# Shaping a minibinder against a LytTR family protein

Our starting design was a 91-residue minibinder, set against a LytTR family DNA-binding domain-containing protein from Lactobacillus delbrueckii. Every structure and binding effect here was computed, and none was measured in a laboratory.

The target: MGDQSCIYTADQKVISSEPLKYWEKQLDSALFGRVSRQYIVAYQHISDLKHNQLYLAGLKQPIQLPRRQVKAVEAAWLDYLRFYAQPL

The starting binder: DKVIFAYMSPRAQRAYNEIRRLQMRGRLTPEEAIRVGKKYGITGGELLFVAQQVLREARKEGEVTASEVIRFTKELLKMMRERQERAKAAQ

Computed backbone of the complex, before any changes:
């Protein structure tokens, strides 16, 4: 069976037959990040990152990050907040 | 493709429509995209996403090349990052 991918947007989870590697290439890395083997998230949906738990707006349960990825995910999210989250 | 509209705010959807019209008339530049984003009060991230959706549709319709999409996107990102650096330095 081929892997499925999940892309979390505003208030929906999108399931695709394409692998995450495909979506990683298609989605702008300034706006989306691969946070684990299973998930790509839109940074605009991140509400908090505590320890290794990534909280998304509209999602009931957090995504648990691999410990090695926490610093990289936090850095990418802060870059998004610095450059792209503000009104023009 | 159609799902993207369901996730845009109403302001972002209006910006999409205006940017699409500019692109179809051959008048879309990164500067014009930023002007429209400011007009509708959207974030830089919303503008980047909107512009990318416009260009994806334009490419599907044969109106732009892959190279044109890449160049536009790189310049828009550059301008948006420079704007935030200038805003921070001026504080």
């Amino acid at each position: 069976m081929g892997d499925q991918s999940c892309i979390y947007t505003a208030d929906q989870k999108v399931i695709s037959s394409e692998p995450l590697k495909y979506w990683e290439k298609q989605l702008d890395s300034a706006l989306f990040g691969r946070v684990s083997r299973q998930y790509i998230v839109a940074y605009q949906h991140i509400s908090d990152l505590k320890h290794n738990q990534l909280y998304l707006a509209g999602l009931k349960q957090p995504i648990q990050l691999p410990r090695r990825q926490v610093k990289a995910v936090e850095a990418a999210w802060l870059d998004y907040l610095r450059f792209y989250a503000q009104p023009l | 493709d159609k799902v993207i509209f369901a996730y845009m705010s109403p302001r972002a959807q209006r910006a999409y429509n205006e940017i699409r019209r500019l692109q179809m008339r051959g008048r879309l530049t990164p500067e014009e995209a930023i002007r429209v984003g400011k007009k509708y009060g959207i974030t830089g991230g919303e503008l980047l996403f909107v512009a990318q959706q416009v260009l994806r549709e334009a490419r599907k319709e044969g109106e732009v090349t892959a190279s044109e999409v890449i160049r536009f996107t790189k310049e828009l990102l550059k301008m948006m990052r420079e704007r935030q650096e200038r805003a921070k330095a001026a504080q």

The binder's third helix lay against target L31, F32 and D28, with G44 and G45 hydrogen-bonded to the backbone of the target's tail. Its fourth helix met target R82, F83 and Y84. Each trial modified the best design so far, the incumbent.

## 1. F5->L

We begin in a binder loop, where F5 had no steady target contact. The predicted binding outlook for F5->L was neutral. The pose shifted and contacts appeared elsewhere, but leucine found no steady partner either.

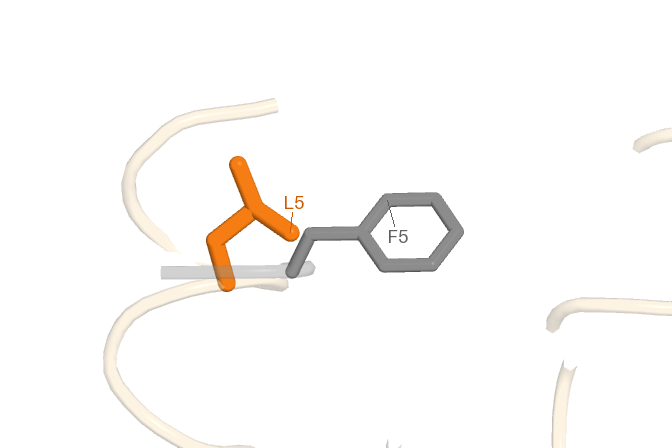
F5->L, with the old binder laid onto the new pose and no target residue near enough to draw; close-ups show old side chains gray, new ones orange and target residues blue. Here and below, any dashes link polar atoms that lie close in one sampled model; a bond that most other predictions lack is treated as absent in the text.

## 2. E85->G

Binder E85, in the fourth helix, formed a salt bridge with target R82 and leaned on F83. E85->G was predicted to reduce affinity. Glycine kept neither contact, and may also have loosened the helix.

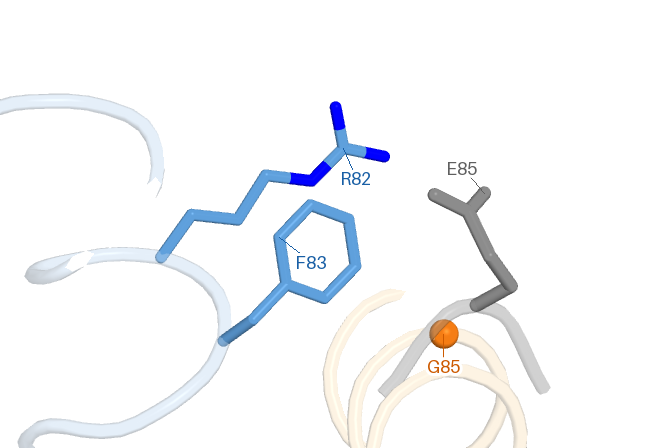
E85->G beside target R82 and F83.

## 3. G45->Y, L48->M and M80->Y

Binder G45 bonded to the backbone of target Y84, L48 touched target L31, and M80 rested on Y84. Together, these substitutions greatly weakened predicted binding. No reliable pose emerged. Crowding was plausible, though we cannot single out a substitution.

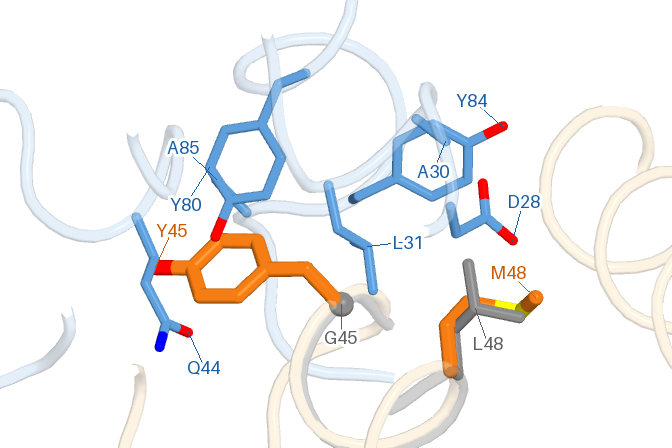
G45->Y and L48->M laid onto the earlier pose, near target L31, Y80, Y84 and A85.

## 4. G45->E

Next, binder G45 changed alone, at its backbone bond to target Y84. Put simply, G45->E was expected to make the binder stick far less tightly. The complex could not be placed with confidence, suggesting that this close approach left little room for a side chain.

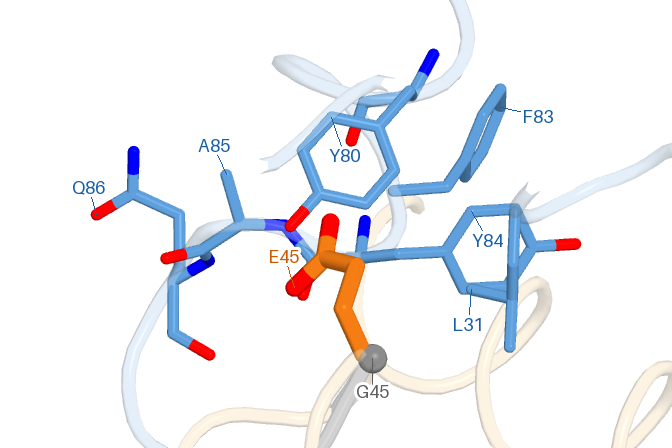
G45->E laid onto the earlier pose, near target L31, Y80, Y84 and A85.

## 5. F49->Y, Q52->F and L77->D

Binder F49 lay against target L31 and F32, Q52 hydrogen-bonded to target D28, and L77 touched Y84. This variant's estimated affinity was far below the incumbent's, and its pose was uncertain. Phenylalanine cannot replace glutamine's hydrogen bond, and aspartate might have repelled D28, but these effects were not separated.

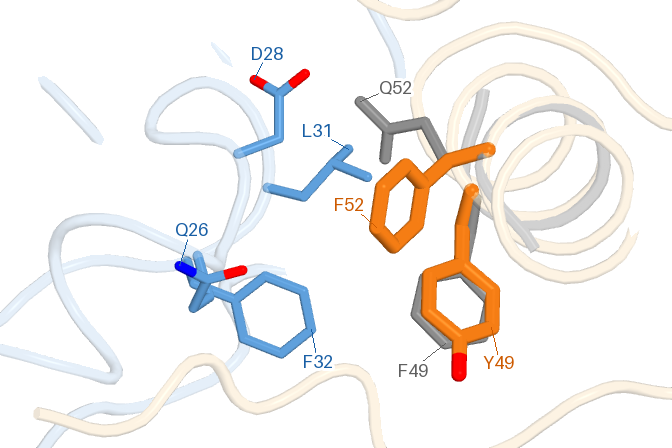
F49->Y and Q52->F laid onto the earlier pose, near target D28, L31 and F32.

## 6. T43->N

Binder T43, just before the third helix, nestled against target A85 and Q86. Against the incumbent, T43->N was computed to be far worse. No dependable pose remained. Threonine's compact, branched shape may have suited this tight turn.

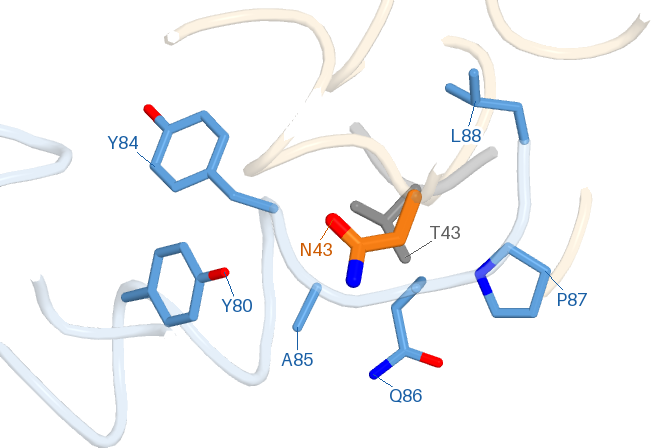
T43->N near target Y84, A85, Q86 and P87.

## 7. Y7->K

Binder Y7, in a loop, touched target A10. The modelled binding outlook for Y7->K was unchanged. Lysine formed a salt bridge with target D11, perhaps merely trading one modest contact for another.

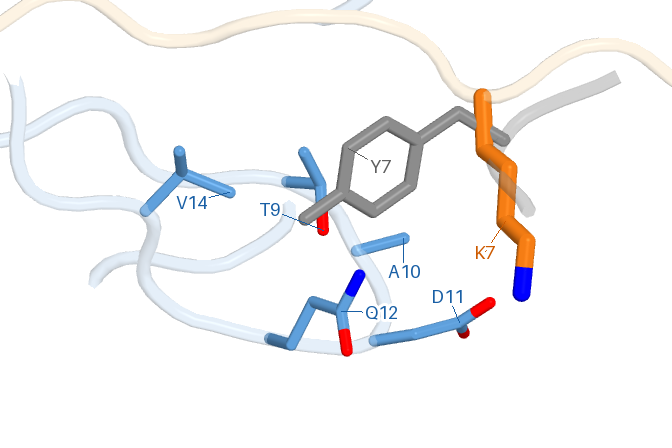
Y7->K near target A10 and D11.

## 8. L77->K

Back in the fourth helix, binder L77 rested against target Y84. L77->K was predicted to enhance affinity greatly, and it became the incumbent.

Notice what lysine could do: it kept the Y84 contact while forming a salt bridge with target D28. A long hydrocarbon stem with a positive tip probably suited this pairing of ring and acid. The pose also shifted, bringing binder L48 onto Y84 and V3 onto target V14, while binder R81 lost its hydrogen bond to Y84.

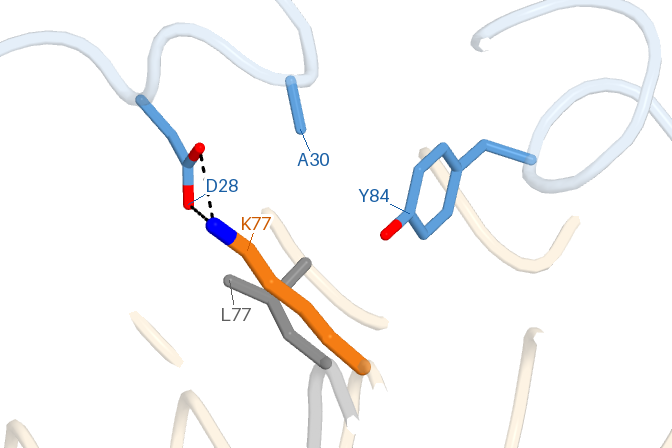
L77->K with target D28, A30 and Y84.

## 9. D1->Q

The binder's first residue, D1, had no lasting target contact. D1->Q left predicted binding essentially as it was. Glutamine only grazed target I15, and binder V3 gained contact with target W23, apparently too little to matter.

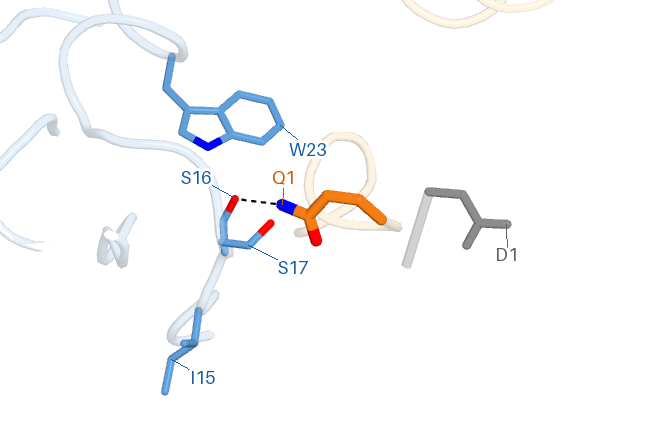
D1->Q, with the old binder laid onto the new pose, near target I15 and W23.

## 10. E85->D

We return to binder E85, which engaged target R82 and F83. Put simply, E85->D was expected to stick about as tightly as before. The shorter acid kept the salt bridge but left F83, and binder R56 lost a hydrogen bond to target Q26. The charge pair seemed sufficient here.

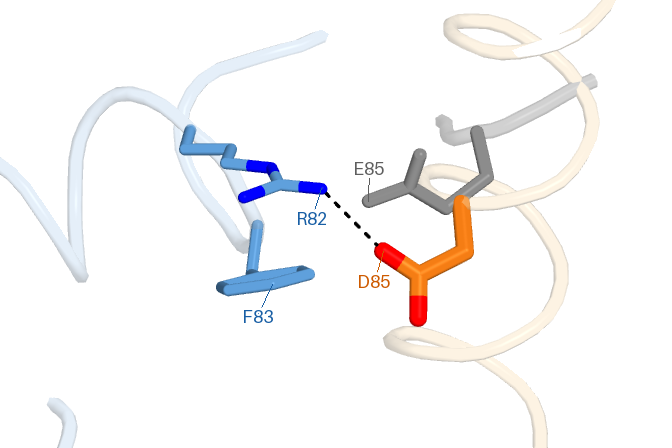
E85->D beside target R82 and F83.

## 11. G45->P

Binder G45 still bonded to the backbone of target Y84. The estimated affinity of G45->P was far lower than the incumbent's, with no trustworthy pose. Proline lacks a backbone amide hydrogen and, like the other replacements here, adds bulk where there was probably no space.

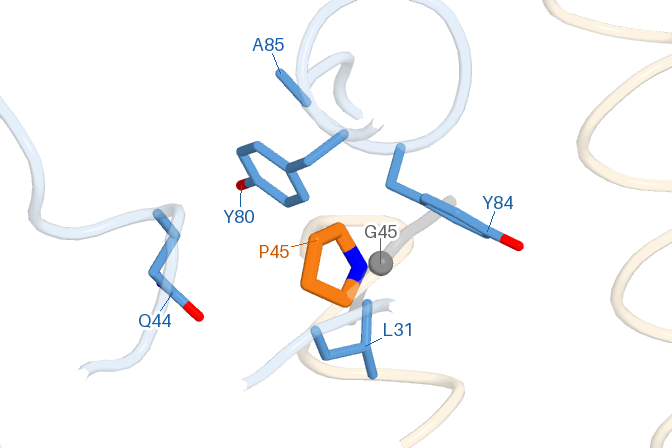
G45->P near target L31, Y80, Y84 and A85.

## 12. Y7->W, I34->L and K38->E

Binder Y7 now lay against target T9 and F32. In the second helix, I34 brushed target L88 and K38 rested on it. The combination was computed to be roughly equivalent to the incumbent. Tryptophan and glutamate kept the old partners and leucine met L88 more fully, while binder L48 left Y84 and binder K88 touched R82. These positions seemed tolerant, though effects could have cancelled.

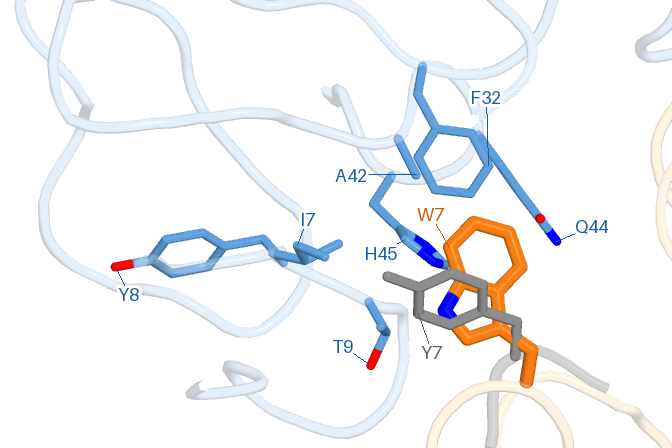
Y7->W near target T9, F32 and H45.

## 13. I34->V

Binder I34 only skimmed target L88. For I34->V, the predicted binding outlook was neutral. Valine skimmed it too, so the missing carbon had probably contributed little.

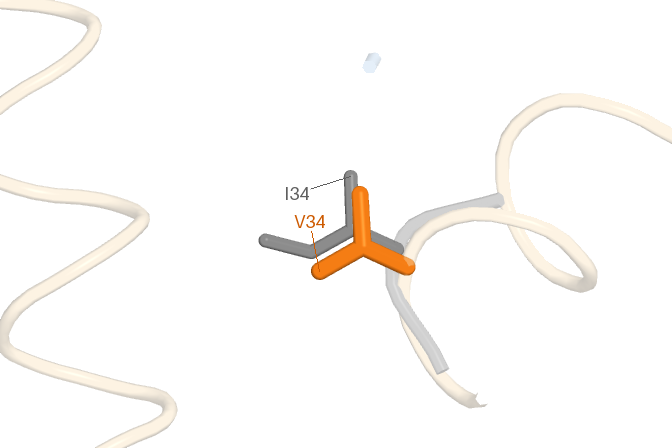
I34->V, with no target residue near enough to draw.

## 14. E85->M

Again we take binder E85, beside target R82 and F83. E85->M was predicted to be affinity-neutral. Methionine gave up the salt bridge but stayed against F83. Taken with aspartate and glycine, this suggested that either contact would do, while losing both was costly.

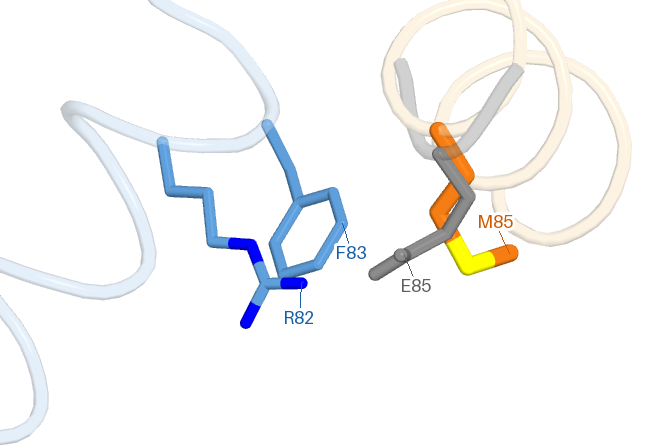
E85->M beside target R82 and F83.

## 15. F5->L, G44->R and R81->I

Binder F5 had no steady partner, G44 bonded to the backbone of target Q86, and R81 paired with target D79 and touched F83. Together, these substitutions strengthened predicted binding, giving a new incumbent.

Arginine at 44 kept the Q86 bond, hydrogen-bonded to the backbone of F83, and lay along target F83, Y84 and L88. Isoleucine gave up D79 but kept F83, and leucine reached target L27. As the pose shifted, binder M80 met F83 and L88, while contacts from binder V3 to V14, I42 to L88 and F49 to L31 disappeared. Fuller coverage of the target's tail may explain the gain, but no single substitution can take the credit.

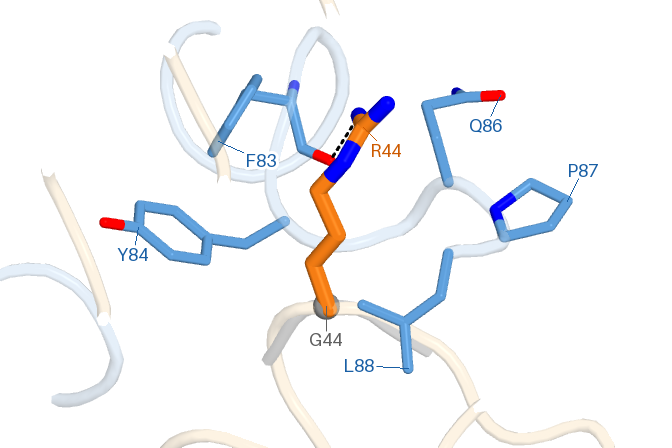
G44->R among target F83, Y84, Q86 and L88.

## 16. I42->L, T43->F and L48->E

Binder I42 grazed target P87 and L88, T43 touched A85 and Q86, and L48 lay against L31 and Y84. Put simply, this variant was expected to stick far less tightly. Leucine still only grazed, phenylalanine added P87, and the binder's N-terminus gained contacts. But glutamate put negative charge near target D28, and binder K77 lost its salt bridge there. That was a plausible cause, though not an isolated one.

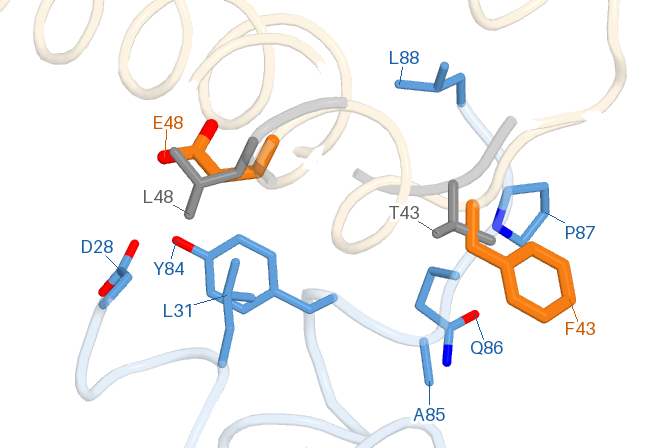
T43->F and L48->E near target D28, L31, A85, Q86 and P87.

## 17. L48->F

Binder L48 sat against target L31 and Y84. The estimated affinity of L48->F was far below the incumbent's. Phenylalanine kept Y84 but left L31 for D28, and the K77 salt bridge vanished. As with glutamate, the replacement probably disturbed that neighbouring charge pair.

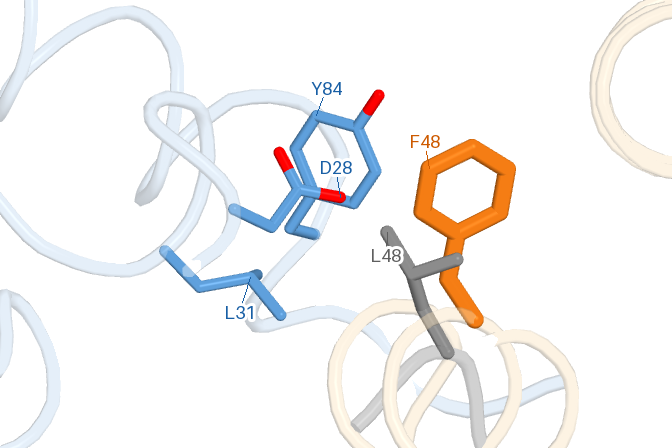
L48->F with target D28, L31 and Y84.

## What the predictions favored

The best design came from trial 15 and carried F5->L, G44->R, L77->K and R81->I. Its modelled interface was confident, and its predicted binding was far better than the starting design's.

The final binder: DKVILAYMSPRAQRAYNEIRRLQMRGRLTPEEAIRVGKKYGITRGELLFVAQQVLREARKEGEVTASEVIRFTKELKKMMIERQERAKAAQ

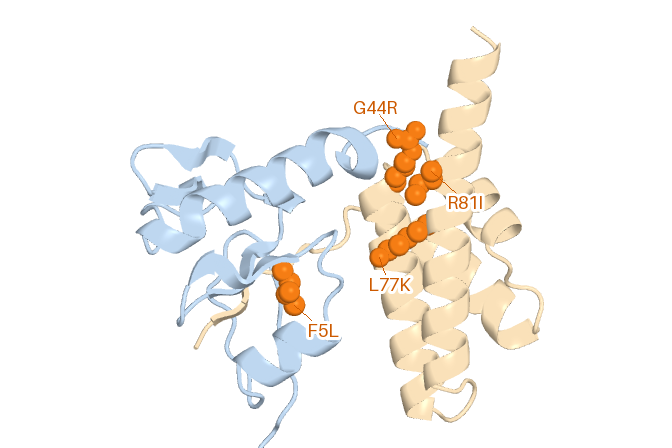
The whole final complex, with the target pale blue, the binder pale orange and side chains that differ from the start as orange spheres.

So what did this target want? Most clearly, the predictions favored lysine at binder position 77, spanning target Y84 and D28, with leucine at 48 beside it. They favored glycine at 45 and threonine at 43, where the binder hugged the target's tail. Binder R44, M80 and I81 covered target F83, although the substitutions at 44 and 81 were only tested in combination.

In the final model, binder F49 met target F32 and Q52 hydrogen-bonded to D28, while the binder's first strand paired with the target's backbone at Q38 and I40. Binder positions 1, 7 and 34 tolerated the changes tried, and 85 accepted either an acid or methionine.

The predictions argued against adding a side chain at 45, asparagine at 43, an aromatic ring at 48 and glycine at 85. Less certainly, they also disfavored placing negative charge near target D28.